A histidine stands out among the leucines of a helix near the N terminus of the target, a nitroreductase domain-containing protein from Nonomuraea cavernae. That helix and a second one, much later in the chain, make up most of the site addressed by a 66-residue helical minibinder. Every structure and outcome here is a model's prediction, untested by measurement.

Target sequence: MRTDVPGPLAALHALIRRHRPDGPYDGRSLRRDHLDAVLTTACGSHTGSIEVRPAVFAVDGLPPGVYRYAADELELVRQGGAHTDVLAAALPADRATIGGAAVFVCLTGVLTRHEHRHGPGGYRLLAAEAGHLSQRLILAATALGVVARPFSTLFDDLLNPALGLDGDGERFVLGVLLGHAGEAG

Starting binder: SEYLYRAVAERLLASPETLNEIKDIIRAYLRQKGRDPSGVTDEDAIDVVYQYFQTGSAEAALDYLL

Each mutant changes a binder residue and is compared with the current lead, the best design so far, which at first is the starting binder.

## Tyr52Ile

In which direction does Tyr52Ile shift predicted affinity for the target? Steeply downward. Tyr52, on the binder's third helix, hydrogen bonds to the target's His13 and lies against both that histidine and Ile16. With isoleucine there, the model cannot place the binder reliably. Isoleucine is shorter and has neither a ring nor a hydroxyl, so the likely lesson is that this partly polar spot needs more than a hydrophobic side chain.

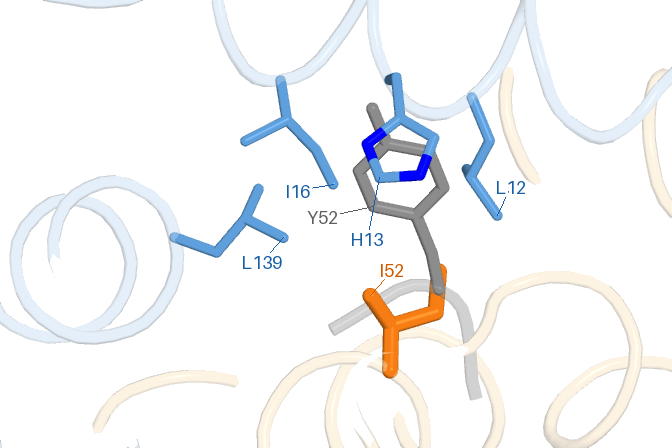
Tyr52Ile near the target's Leu12, His13, Ile16 and Leu139, with the old side chain gray, the new one orange and target residues blue. Dashes in these pictures mark polar contacts in a single prediction; some don't hold up in repeat predictions, and the text doesn't count them.

## Glu59Thr

How does binding shift, if at all, with Glu59Thr? It is predicted to fall sharply. Glu59, on the binder's fourth helix, rests against the target's Leu9, and the mutant has no dependable bound arrangement. That modest contact hardly explains so large an effect. Threonine may be too short to reach the leucine, and it also removes a charge and is less comfortable in a helix.

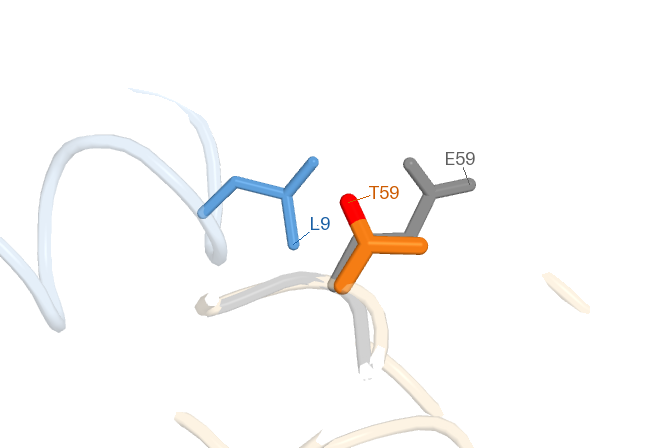
Glu59Thr, laid onto the earlier design's pose, beside the target's Leu9.

## Ile25Met

Is Ile25Met a gain-of-affinity substitution? No, predicted affinity is greatly reduced. Ile25, on the binder's second helix, nestles among the target's Pro8, Ala11 and Leu12, whereas the methionine version finds no convincing position on the target. Both side chains are hydrophobic, which suggests that shape matters here: compact, branched isoleucine may fill this patch better than a longer, flexible chain.

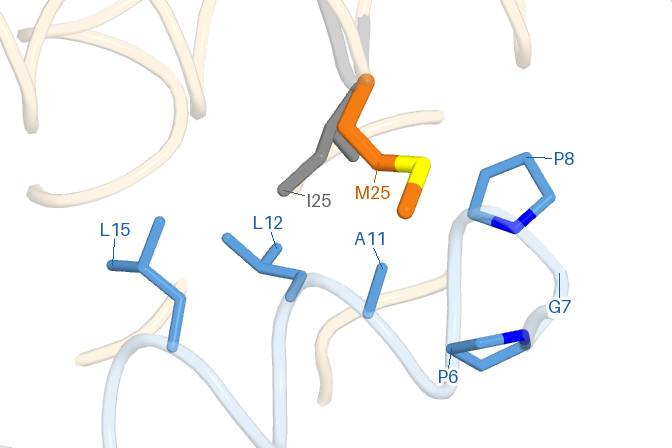
Ile25Met, laid onto the earlier design's pose, with the target's Pro6, Gly7, Pro8, Ala11, Leu12 and Leu15.

## Ala58Leu

Is Ala58Leu worth making? Probably not, since a large loss of binding is predicted. Ala58, on the binder's fourth helix, touches the target's Leu9, Leu12 and His13 with nothing more than a methyl group for a side chain. Once it is leucine, the model loses confidence in the complex. The helices presumably approach so closely that extra bulk pushes them apart.

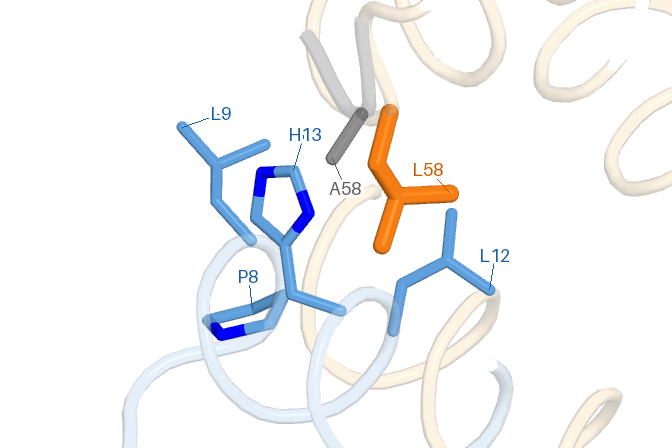
Ala58Leu, laid onto the earlier design's pose, facing the target's Pro8, Leu9, Leu12 and His13.

## Leu62Lys

Does Leu62Lys undermine or build on what the current lead does well? It undermines it badly, according to the prediction. Leu62, a turn farther along the binder's fourth helix, covers the target's Pro8 and Leu12. No trustworthy docking emerges with lysine. Neither target side chain can pair with a charge, so the cost probably comes from bringing one onto a nonpolar surface while giving up leucine's fit.

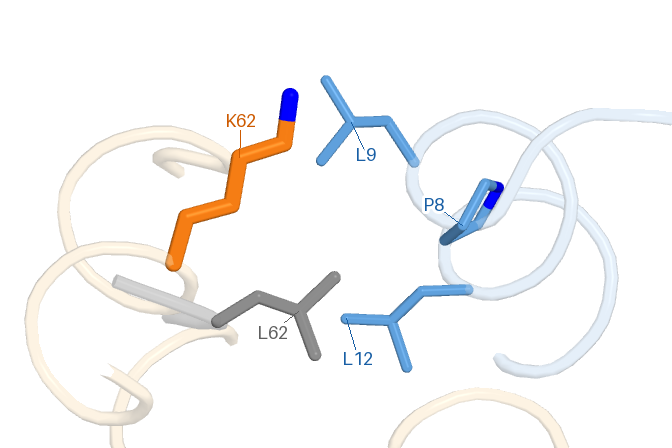
Leu62Lys, laid onto the earlier design's pose, near the target's Pro8, Leu9 and Leu12.

## Val8Phe

How does Val8Phe alter the way the binder recognises the target? Predicted recognition improves, and this mutant becomes the current lead. Val8, on the binder's first helix, only grazes the target's Ala143. Phenylalanine reaches farther and settles against both Thr142 and Ala143, small residues that plausibly leave room for a ring.

The surrounding interface adjusts too. The binder's Tyr5 now meets the target's Thr41 and Ala143, and the binder's Leu12 meets the target's His19. In exchange, the binder's Tyr3 leaves the target's Ala37, its Arg11 loses a hydrogen bond to the backbone of Thr142, and its Tyr52 no longer packs against His13. The added packing appears to outweigh these losses.

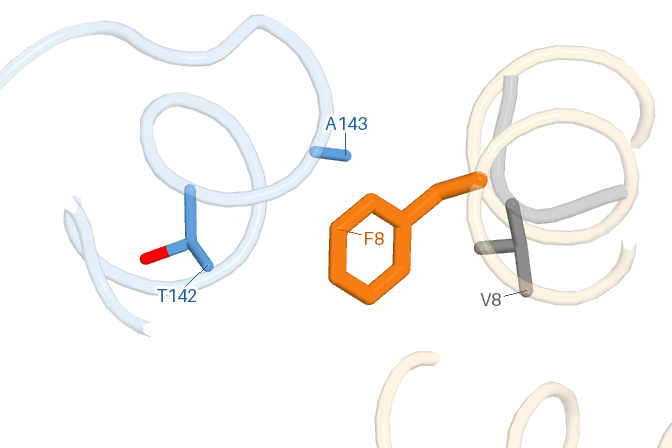
Val8Phe beside the target's Thr142 and Ala143.

## Ile22Trp

Which way does Ile22Trp move predicted affinity? Far downward, so the current lead still carries only Val8Phe. Ile22, on the binder's second helix, leans on the target's Leu15. With tryptophan, the model cannot settle on a binding mode. The large, rigid indole is probably more than the space between these helices can hold.

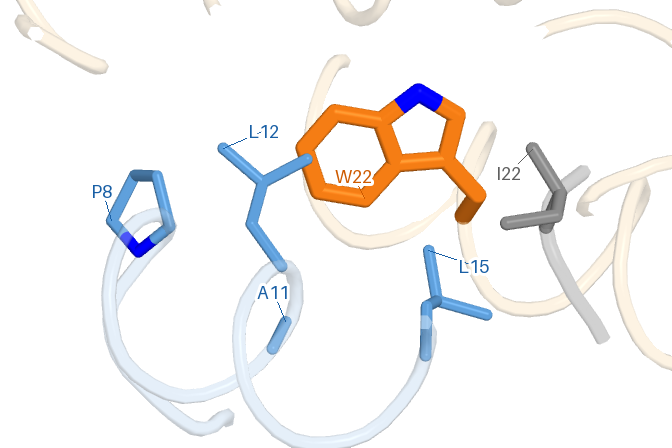
Ile22Trp near the target's Pro8, Ala11, Leu12 and Leu15.

## Thr18Leu

What happens to binding with Thr18Leu? The model predicts a steep decline. In the current lead, Thr18 on the binder's second helix just brushes the target's Leu15 and His19. Leucine could in principle extend that contact, yet the placement of the whole binder becomes uncertain. Such light contacts do not explain the result, though the position may simply need a small side chain.

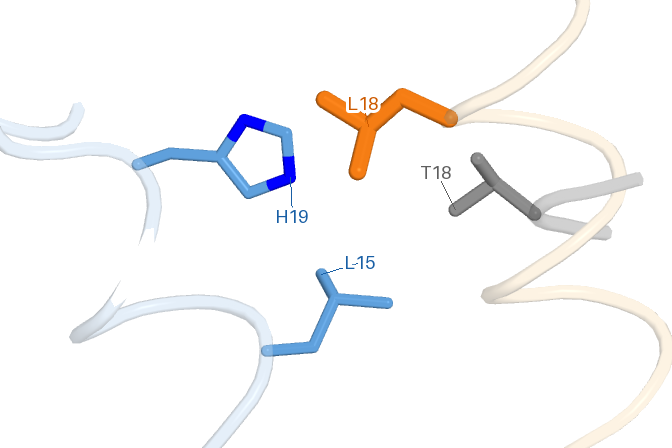
Thr18Leu beside the target's Leu15 and His19.

## Phe53Leu

Does Phe53Leu bring a gain in affinity? No, predicted affinity drops. Phe53, on the binder's third helix, spans both main helices of the site, touching the target's Ile16 on one and Leu139, Thr142 and Ala143 on the other. Leucine keeps only Leu139 and Ala143, so the broad ring seems necessary to bridge them.

The binder's Arg11 regains its hydrogen bond to the target's Thr142 backbone and picks up Leu144 and Gly145. However, the binder's Tyr5 slips off Thr41 and Ala143, and its Phe8 off Thr142.

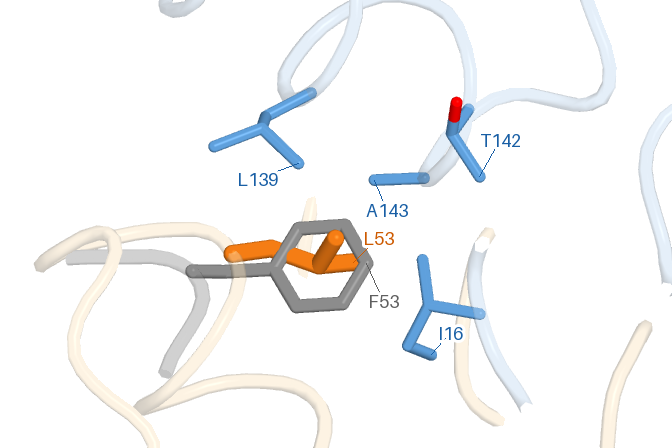
Phe53Leu among the target's Ile16, Leu139, Thr142 and Ala143.

## Glu59Arg

Would Glu59Arg be worthwhile? Probably not, as binding is predicted to weaken. Arginine keeps glutamate's contact with the target's Leu9, but the binder's Tyr29 loses its own contact with that leucine. The loss is milder than the one with threonine in the earlier background, consistent with a long side chain helping here. Both replacements remove a negative charge, which may also matter, although no contact shows why.

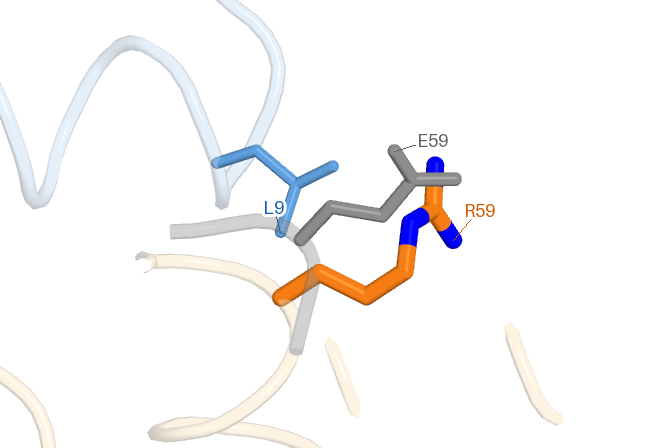
Glu59Arg beside the target's Leu9.

## Ile22Val

Does Ile22Val undermine or build on the current lead's hold on the target? It builds on it, with a large predicted gain, and Val8Phe/Ile22Val becomes the current lead. Valine, one carbon smaller than isoleucine, still rests on the target's Leu15.

The differences appear elsewhere. The binder's Thr18 now packs against Leu15, and its Tyr5 both contacts the target's Ala140 and hydrogen bonds to that residue's backbone, while its Phe53 gives up Ala143. Taken with the tryptophan result, this suggests a tight space where trimming the side chain lets the binder seat more snugly.

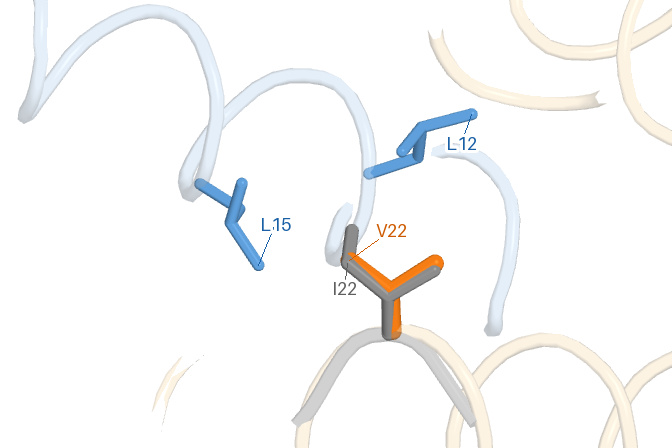
Ile22Val near the target's Leu12 and Leu15.

## Glu21Phe

What does Glu21Phe do to recognition of the target? Predicted recognition becomes much worse. Glu21, on the binder's second helix, lies against the target's Leu15 and forms a salt bridge with Arg18. The mutant yields no credible complex. Phenylalanine could cover a leucine but cannot supply the negative charge, so the lost salt bridge is a likely cause, perhaps along with the ring's bulk.

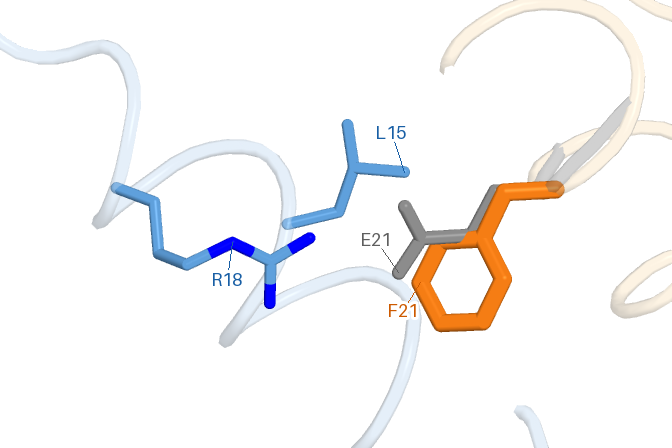
Glu21Phe, laid onto the earlier design's pose, beside the target's Leu15 and Arg18.

## Leu4Phe

In which direction does Leu4Phe take predicted affinity? Strongly downward. Leu4, on the binder's first helix, touches the target's Thr41, Ala143 and Leu144, and phenylalanine touches the same residues. The binder's Phe53 recovers its contact with Ala143, but its Tyr5 loses the hydrogen bond to the target's Ala140 backbone. The bigger ring may nudge the first helix out of position, though these small differences only partly account for the size of the drop.

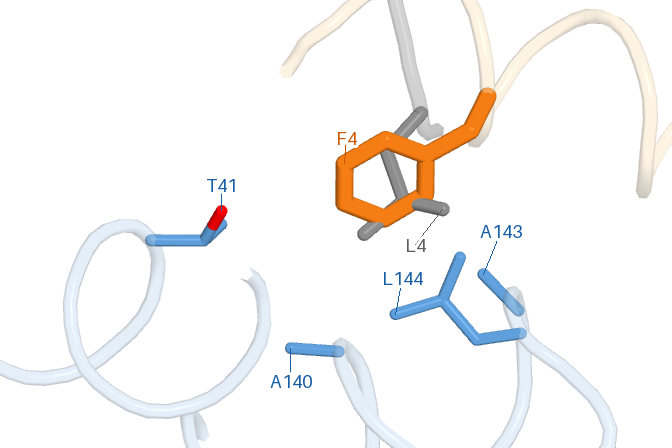
Leu4Phe among the target's Thr41, Ala140, Ala143 and Leu144.

## Thr18Gln

How does binding respond to Thr18Gln? It is predicted to weaken greatly. The binder's Thr18 now sits against the target's Leu15, and glutamine trades that for packing and a hydrogen bond with His19. The binder's Arg11 gains the target's Leu144 and its Phe53 gains Ala143, but its Tyr5 loses Thr41 and Ala140, including the backbone hydrogen bond.

A new local hydrogen bond can thus accompany a poorer interface overall. Since nonpolar leucine and polar glutamine both fare badly here, threonine's compact shape is probably what counts.

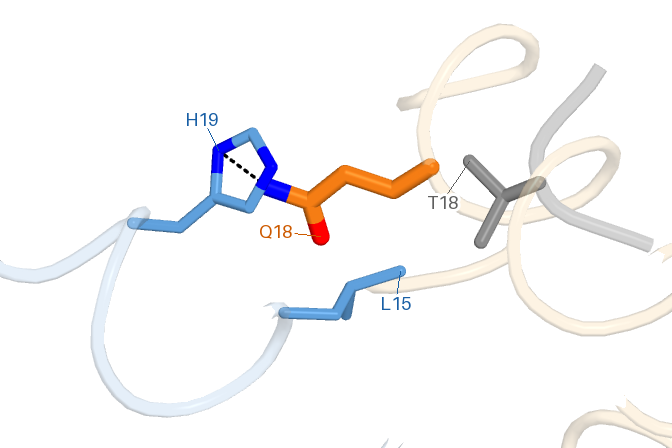
Thr18Gln beside the target's Leu15 and His19.

## Ile25Phe

Is Ile25Phe a substitution that raises affinity? No, predicted affinity falls a long way. The binder's Ile25 still sits among the target's Pro8, Ala11 and Leu12, and with phenylalanine the model offers no secure placement. Flexible methionine and rigid phenylalanine both reach farther than isoleucine, which points to a shallow patch best matched by a short, branched side chain.

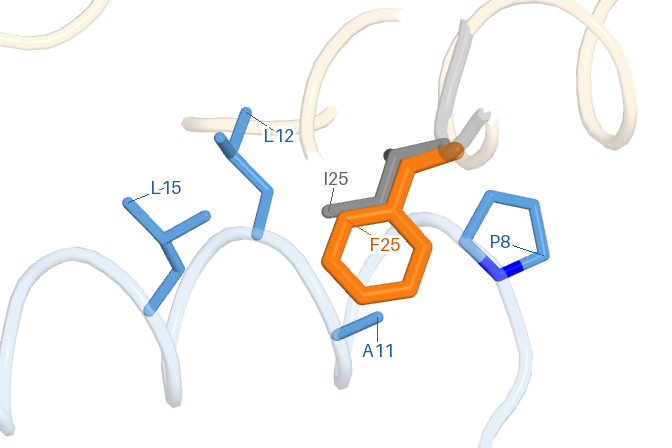
Ile25Phe, laid onto the earlier design's pose, with the target's Pro8, Ala11, Leu12 and Leu15.

## What the target wants

The best design overall is Val8Phe/Ile22Val. Its modelled interface is confident, and it is predicted to bind far better than the starting binder.

Final binder: SEYLYRAFAERLLASPETLNEVKDIIRAYLRQKGRDPSGVTDEDAIDVVYQYFQTGSAEAALDYLL

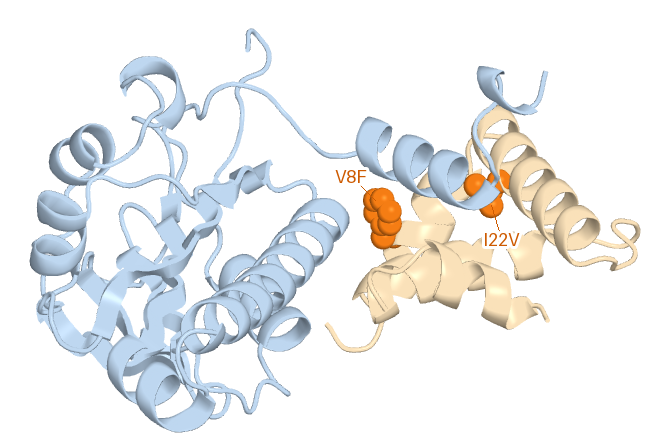
The whole final complex, with the target pale blue, the binder pale orange and the side chains that differ from the start as orange spheres.

Along the target's N-terminal helix, the predictions favor compact nonpolar side chains on the binder: Val22 against Leu15, Ile25 among Pro8, Ala11 and Leu12, Ala58 against Leu9, Leu12 and His13, and Leu62 over Pro8 and Leu12. They also favor a small Thr18 beside Leu15 and keeping Glu59 by Leu9. Polar partners belong where the target offers a match, with the binder's Tyr52 hydrogen bonding to His13 and its Glu21 pairing with Arg18.

On the target's later helix, the predictions favor aromatic rings at binder positions 8 and 53, the first covering Thr142 and Ala143 and the second bridging from Ile16 to Leu139 and Thr142. Leucine is preferred to phenylalanine at binder position 4. The binder's Tyr5, never changed itself, hydrogen bonds to the target's Ala140 backbone in the best design.

The predictions argue against extra bulk at binder positions 4, 18, 22, 25 and 58, a positive charge at 59 or 62, and giving up the rings at 52 and 53 or the salt bridge at 21.